# Side-chain replacements in a minibinder against a bacterial peroxiredoxin

A catalytic cysteine, which peroxiredoxins use to reduce peroxides, marks the site examined here on a bacterial thioredoxin-dependent peroxiredoxin. Variants of a 92-residue minibinder were compared in successive rounds, each built on the best design so far and judged against it. All structures and effects described are computational predictions, and none was checked in the laboratory.

Target sequence: MLGIGDKFPDFKLQDQDDNWVTKSDTLGSKTIYYFYPKDDTPGCTVEACEIRDSMPHFEGVKVFGISPDSAKSHKKFVDKFSLNFRLLSDIDKLLCEACGVWSVKSMYGKAYMGVERTTFLVDEKGVVIKVWNKVKPQGHSAELREALSAQMSA

Starting binder sequence: SNFLKDFSNPKVVRAEMKDDGKYVILIFYVYKGVRPSEKAINKMIKKFGMKPEDVKVEMEEYSDKENIFFIFIPKMDTLREVVKFIFDNVFI

The predicted pose of the binder on its target:
Amino acid sequence: MLGIGDKFPDFKLQDQDDNWVTKSDTLGSKTIYYFYPKDDTPGCTVEACEIRDSMPHFEGVKVFGISPDSAKSHKKFVDKFSLNFRLLSDIDKLLCEACGVWSVKSMYGKAYMGVERTTFLVDEKGVVIKVWNKVKPQGHSAELREALSAQMSA
Amino acid sequence: SNFLKDFSNPKVVRAEMKDDGKYVILIFYVYKGVRPSEKAINKMIKKFGMKPEDVKVEMEEYSDKENIFFIFIPKMDTLREVVKFIFDNVFI
């Protein structure tokens, strides 16, 4: 899995409005990349809505949600819950795999492949400075706010 | 909300609620091995006049000892009674 001190992988993915985003577009600002399994599921909705409500606390920070869902699915999710940040379509799971978040998961003894809920905080030069692995949707936005506050106090 | 504290079940560690306008997301932290009863959820839907398509249920890993059980439902005046039903009937 991608760790602190690693460079965030290059990518070129579409957001919910079919606009392209690349890693170089994020340089010069801190960036939150949060990976989630699937649009419009209860857990992913809790996470997205808490991040939406926390966006005023992320001033000067770019925020992207990443999932294997299509741009069309992302658009519906954004519209349904009035999300105020960009969602990136990793259809082929290439970014998920490069970050090490496309993994074997287990529920009730059954194994399946899926996105492990993971968030990376990346600095202005594209270097990972914080990682949250196996993120719990409830309360995660507060963890992000705390980490950003710690980065700003230096 | 305040009324979540009025209910308990030995299989539930704690519960939370998110009210997002037209929808409510109920969040139950349950012990490993605890499962939602599909039969009880279907009974809940019928009893409280919900449309099945407006109800979503999901279980996720939380820790070595706990899972999170999410219930997404329409916002309704009988929410307290719905929560009581869930505490009393859904976890097996």
């Amino acid at each position: 899995m991608l760790g602190i001190g690693d460079k965030f992988p290059d990518f070129k993915l579409q957001d919910q409005d079919d606009n392209w985003v690349t890693k170089s577009d994020t340089l010069g600002s801190k960036t939150i990349y949060y990976f989630y399994p699937k649009d419009d599921t209860p857990g992913c909705t809790v996470e997205a809505c808490e991040i939406r409500d926390s966006m005023p606390h992320f001033e000067g920070v770019k925020v992207f949600g990443i999932s294997p869902d299509s741009a069309k699915s992302h658009k519906k999710f954004v519209d349904k819950f009035s999300l105020n940040f960009r969602l990136l379509s990793d259809i082929d799971k290439l970014l998920c795999e490069a970050c090490g978040v496309w993994s074997v998961k287990s529920m009730y003894g059954k194994a399946y492949m899926g996105v492990e809920r993971t968030t990376f905080l990346v600095d202005e030069k594209g270097v990972v400075i914080k990682v949250w692995n196996k993120v719990k949707p409830q309360g995660h936005s507060a963890e992000l706010r705390e980490a950003l506050s710690a980065q700003m106090s230096a | 909300s305040n009324f979540l504290k009025d209910f308990s079940n030995p299989k539930v560690v704690r519960a939370e609620m998110k009210d997002d306008g037209k929808y409510v997301i109920l969040i139950f932290y349950v012990y490993k091995g605890v499962r939602p009863s599909e039969k009880a959820i279907n009974k809940m839907i019928k009893k409280f006049g919900m449309k099945p398509e407006d109800v979503k249920v999901e279980m996720e890993e939380y820790s070595d000892k706990e899972n999170i059980f999410f219930i997404f439902i329409p916002k309704m005046d009988t929410l307290r009674e719905v929560v009581k039903f869930i505490f009393d009937n859904v976890f097996i």

## The binder's sheet and an adjoining loop

In round 1, K56I in the binder's third strand gave a predicted loss and was set aside. Neither this variant nor the starting design could be placed reliably on the target, so the cost of exchanging a charged side chain for a branched hydrophobic one could not be traced to a contact.

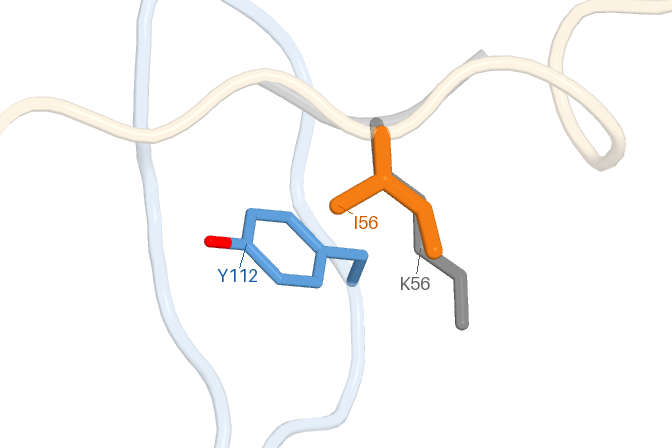
K56I near target Y112, with the old binder laid onto the new pose, the old side chain in gray, the new one in orange and the target residue in blue. Each close-up shows one of several predicted models, with close polar atoms joined by dashes; the description keeps to bonds found in a majority of the models.

Round 2 introduced D20W in a binder loop, and predicted binding was weaker. A small acid became a large aromatic residue, but the binding arrangement remained uncertain and offered no explanation. The aspartate was kept.

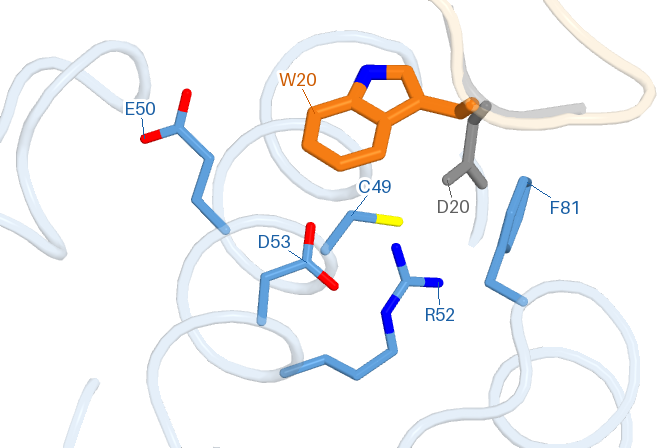
D20W with target C49, E50, R52, D53 and F81.

Y23L, tried in the second strand in round 3, left predicted binding about the same. With the complex still poorly defined, the result said little about the merits of an aromatic or aliphatic side chain here. The starting sequence remained the best design so far.

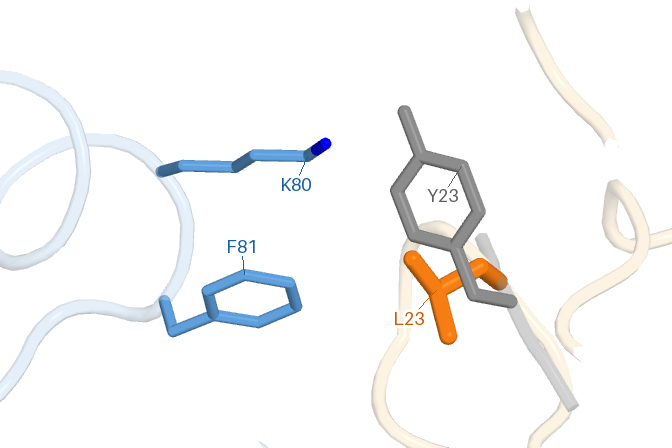
Y23L beside target K80 and F81.

Round 4 placed F72T in the fourth strand and produced a large predicted gain. The binder now adopted a well-defined position, in which its T72 only grazed target P42. Because threonine made so little contact itself, the benefit may have come from removing a bulky, rigid ring that hindered the sheet's approach to the target. F72T was carried forward.

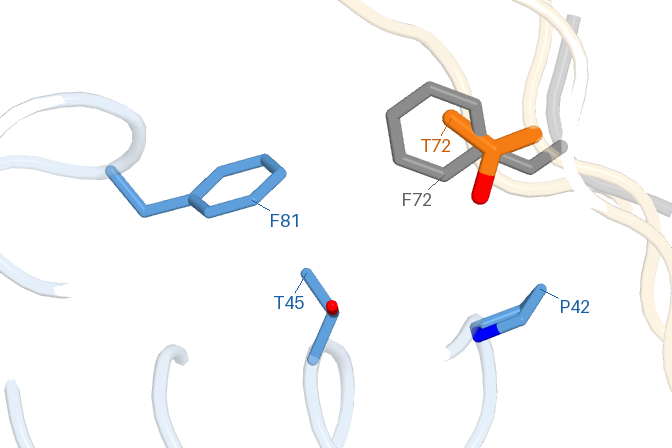
F72T with target P42, T45 and F81.

## The target helices bearing F81 and P42

Round 5 repeated Y23L on the new background, where it made a poorer predicted binder. Binder Y23 had rested against both K80 and F81 of the target, whereas leucine reached only F81. A broad aromatic ring probably spans the lysine's aliphatic stem and the neighbouring phenyl ring better than leucine can. Tyrosine was retained, and the contrast with round 3 showed that a replacement's effect can depend on the rest of the design.

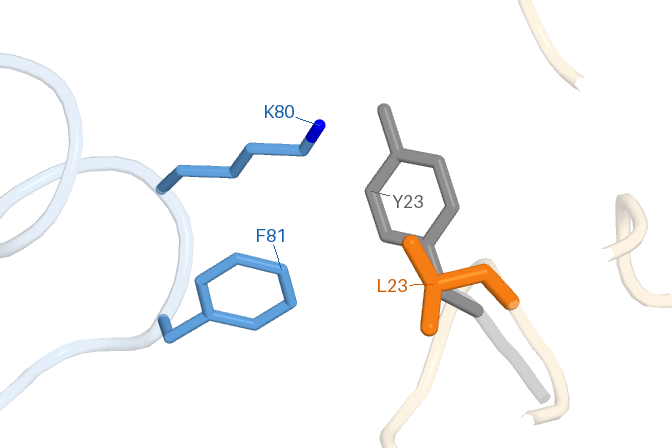
Y23L and target residues K80 and F81.

Predicted binding weakened in round 6 with E58M, in the third strand. The glutamate had lain against target P42 and formed a hydrogen bond to the backbone of target G43. Methionine contacted target T41 and P42 but lost that bond. Backbone amides near the start of a helix often favor a carboxylate, and the added packing apparently could not substitute for it. Binder E58 stayed.

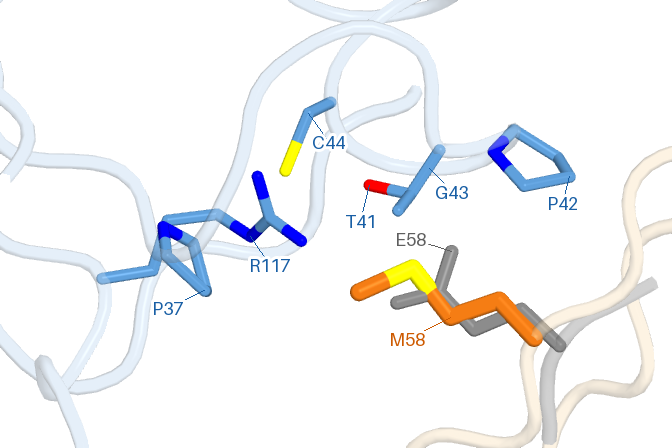
E58M among target T41, P42, G43, C44 and R117.

## The margins near target P42 and Q138

In round 7, V57Y in the third strand yielded a better predicted binder and was adopted. Valine and tyrosine each made only glancing contact with target P42, so the contacts did not account for the difference.

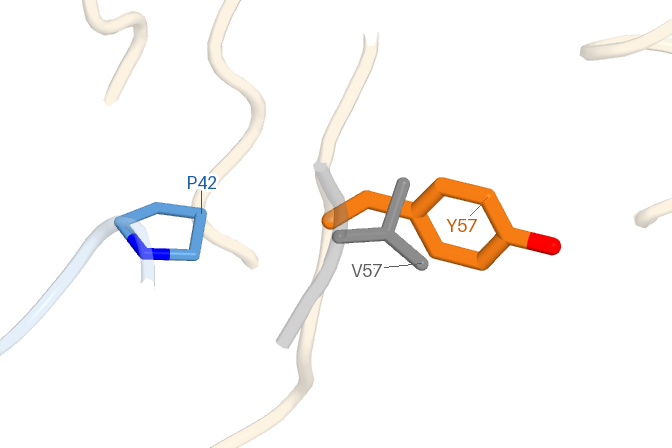
V57Y next to target P42.

Round 8 shortened a fourth-strand side chain with I68A, giving a predicted gain. Isoleucine had only brushed target Q138, and alanine had no persistent partner on the target. Trimming a branched hydrophobic group beside this polar loop residue may have eased the fit, although an effect within the binder was also possible. I68A joined the best design so far.

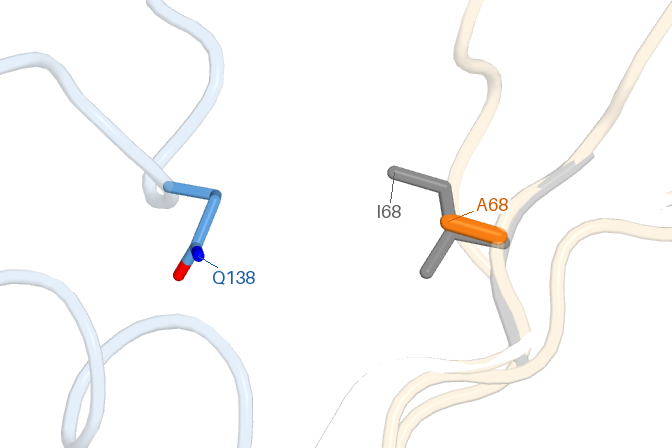
I68A next to target Q138.

Y57G, in round 9, made no appreciable difference to predicted binding. Glycine, like tyrosine, lay at the fringe of target P42, while binder K56 gained packing against target D40. The ring thus seemed dispensable, which suggested that round 7 owed more to the removal of valine than to the arrival of tyrosine. Binder Y57 was kept.

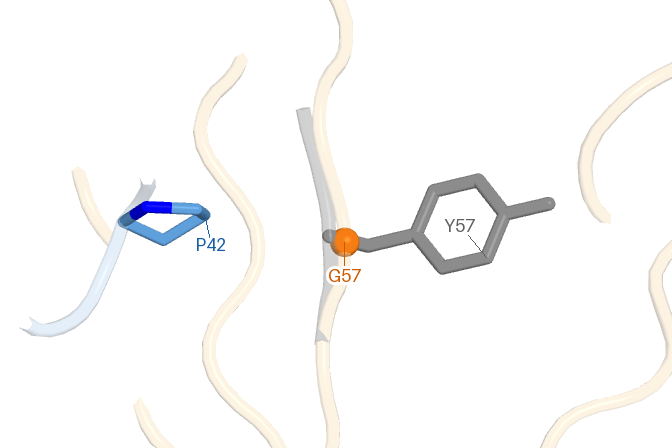
Y57G with target P42.

## The helix face and its flanking loops

Round 10 combined a loop replacement with one in the fourth strand, D20N/F70I, and the predicted loss was large. Binder D20 had formed a salt bridge with target R52; asparagine instead hydrogen-bonded to that arginine and touched target C49. Binder F70 had covered target P42, G43, V46 and P137, of which isoleucine retained only P42.

Elsewhere, binder I27, Y62 and T72 gained contacts with target V46, Q138 and F81, respectively, while binder R35 parted from target Y108. Losing a ring that bridged helix and loop was a plausible cause, but its effect could not be separated from that of the lost charge pair. Neither replacement was retained.

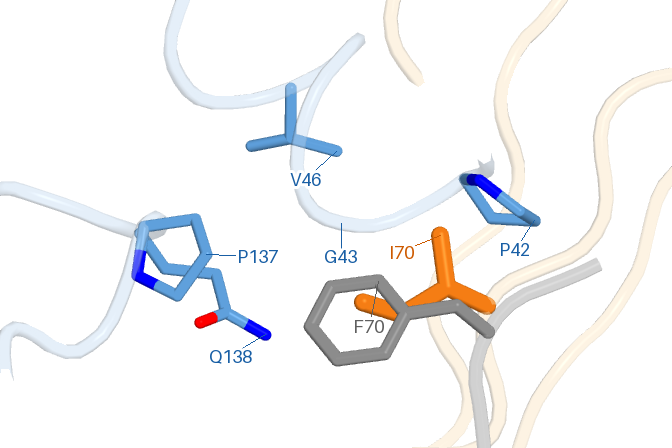
F70I with target P42, G43, V46, P137 and Q138.

With P36Y, in a binder loop, round 11 left predicted binding essentially unchanged. Proline had skimmed target Y108, and the larger tyrosine found no lasting contact. Placing an aromatic residue near this target ring was evidently not enough to pair the two, and the proline stayed.

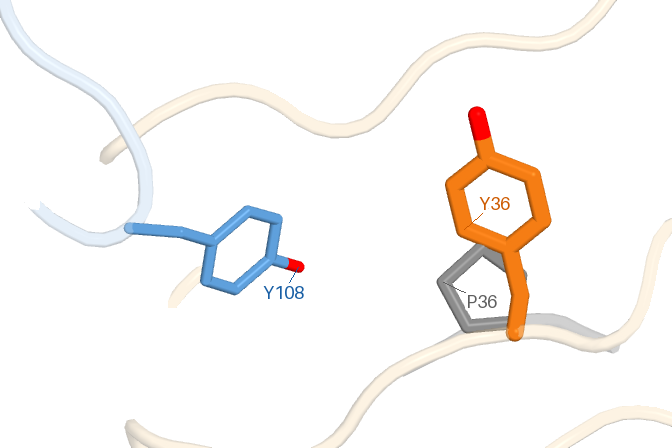
P36Y near target Y108.

Round 12 tested K56M/F70Y, in the third and fourth strands, and gave a poorer predicted binder. Methionine preserved the lysine's contact with target P42 but could not form its salt bridge to target D40. Tyrosine still covered target P42, G43 and V46, but exchanged P137 for packing and a hydrogen bond with Q138. Binder M59 also met target M107. The missing charge, the altered ring contacts or both may have outweighed these additions, and the pair was dropped.

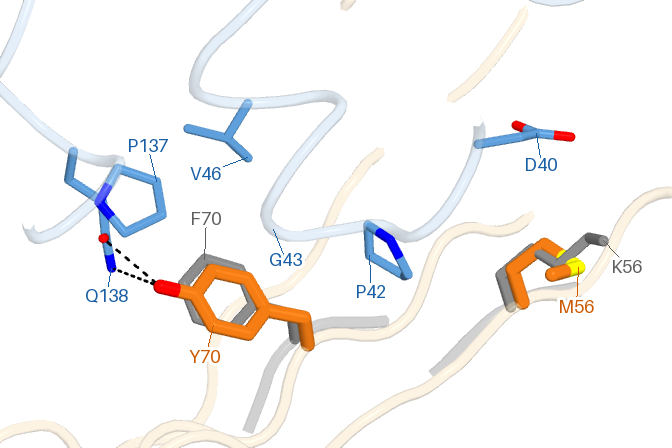
K56M/F70Y with target D40, P42, G43, V46, P137 and Q138.

## The surface from target D40 to F81

In round 13, T72E was neutral for predicted binding. Where threonine had scarcely reached target P42, glutamate settled against it and formed a salt bridge with target K80, but also approached the negatively charged target D40. Binder K56 gained packing on that aspartate while coming close to the like-charged target K80, and binder M59 contacted target M107. Attraction and repulsion may have roughly cancelled. Binder T72 was retained.

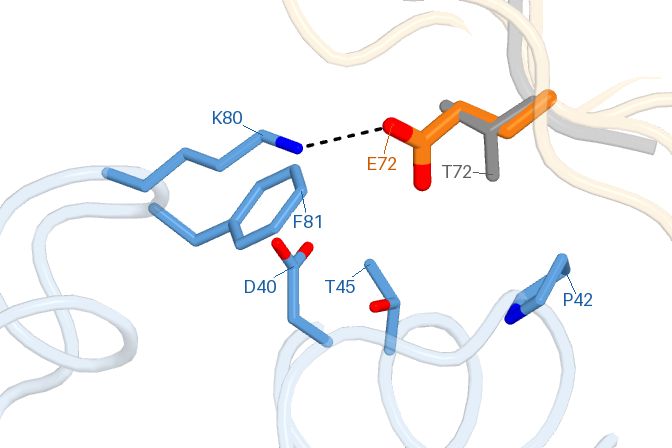
T72E among target D40, P42, T45, K80 and F81.

Round 14 changed the loop and second strand together with D20Y/Y23W, and predicted binding was stronger. Binder position 20 gave up its salt bridge to target R52 and lay against target C49, while tryptophan maintained the contacts of binder position 23 with target K80 and F81. Binder I25, K56 and Y62 gained packing on target P42, D40 and Q138, respectively, and binder I27 lost its contact with target Q138.

The larger side chains may have covered this helical surface more fully, although neither replacement was tested alone. Aromatic bulk at binder position 20 was not a general benefit, since D20W had given a predicted loss in the starting design. Both replacements were carried forward.

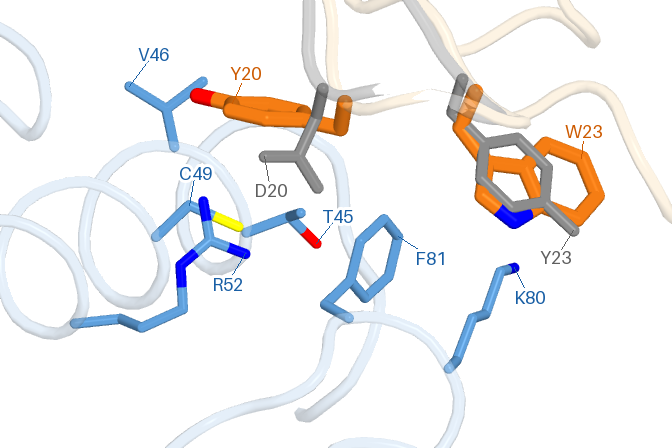
D20Y/Y23W with target T45, V46, C49, R52, K80 and F81.

K56W brought a predicted loss in round 15 and was not kept. Lysine had contacted target D40 and P42, forming a salt bridge with the former. Tryptophan lay against target K38, T41 and P42, with no charge to offer. Binder Y20 gained contact with target F81, but binder F70 lost target P137. As in round 12, both the salt bridge and this proline contact disappeared, and either could have contributed.

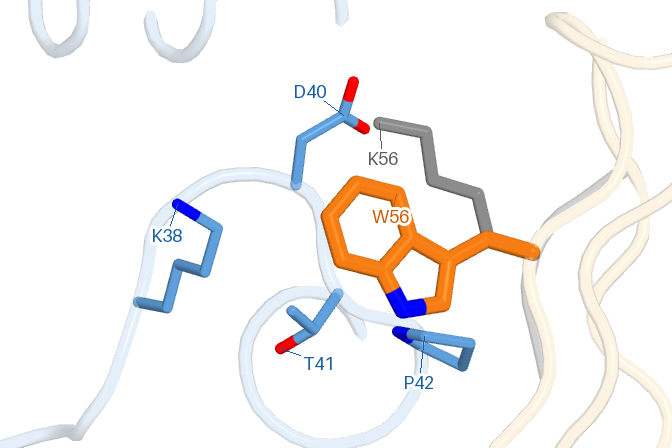
K56W with target K38, D40, T41 and P42.

## The interface as a whole

The best design overall came from round 14 and carried D20Y/Y23W/V57Y/I68A/F72T. It was a far better predicted binder than the starting design, and its interface was modelled with confidence.

Final binder sequence: SNFLKDFSNPKVVRAEMKDYGKWVILIFYVYKGVRPSEKAINKMIKKFGMKPEDVKYEMEEYSDKENAFFITIPKMDTLREVVKFIFDNVFI

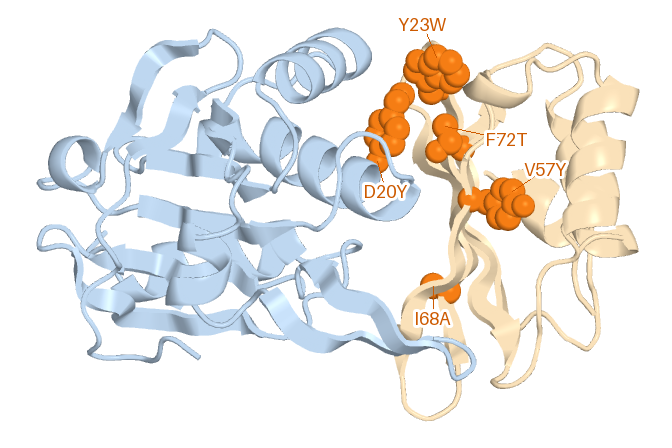
The final complex, with the target in pale blue, the binder in pale orange and side chains that differ from the start as orange spheres.

The predictions favored a sheet that covered the target's nonpolar patch around P42 and V46. Binder I25 lay on target P42, T45 and V46, and binder F70 reached from the same helix to target P137 and Q138. An aromatic residue at binder position 23 suited target K80 and F81, and tryptophan there was favored together with binder Y20 against target C49.

Polar partners surrounded this patch. The best supported were lysine at binder position 56, facing target D40, and glutamate at binder position 58, facing the backbone of target G43. Other contacts were modelled but never probed by replacement: binder K18 and E60 formed salt bridges with target E50 and R117, binder Y29 and Y62 engaged the target loop from K136 to Q138, and binder R35 and M59 met target Y108, with the methionine also reaching target M107.

At the binder's margins, the predictions favored threonine or glutamate over phenylalanine at position 72, alanine over isoleucine at 68, and tyrosine or glycine over valine at 57. They disfavored trading the charges at binder positions 56 and 58 for hydrophobic bulk, or the ring at 23 for leucine once the pose was defined. Phenylalanine remained the safest choice at binder position 70, although its alternatives were tried only alongside other replacements.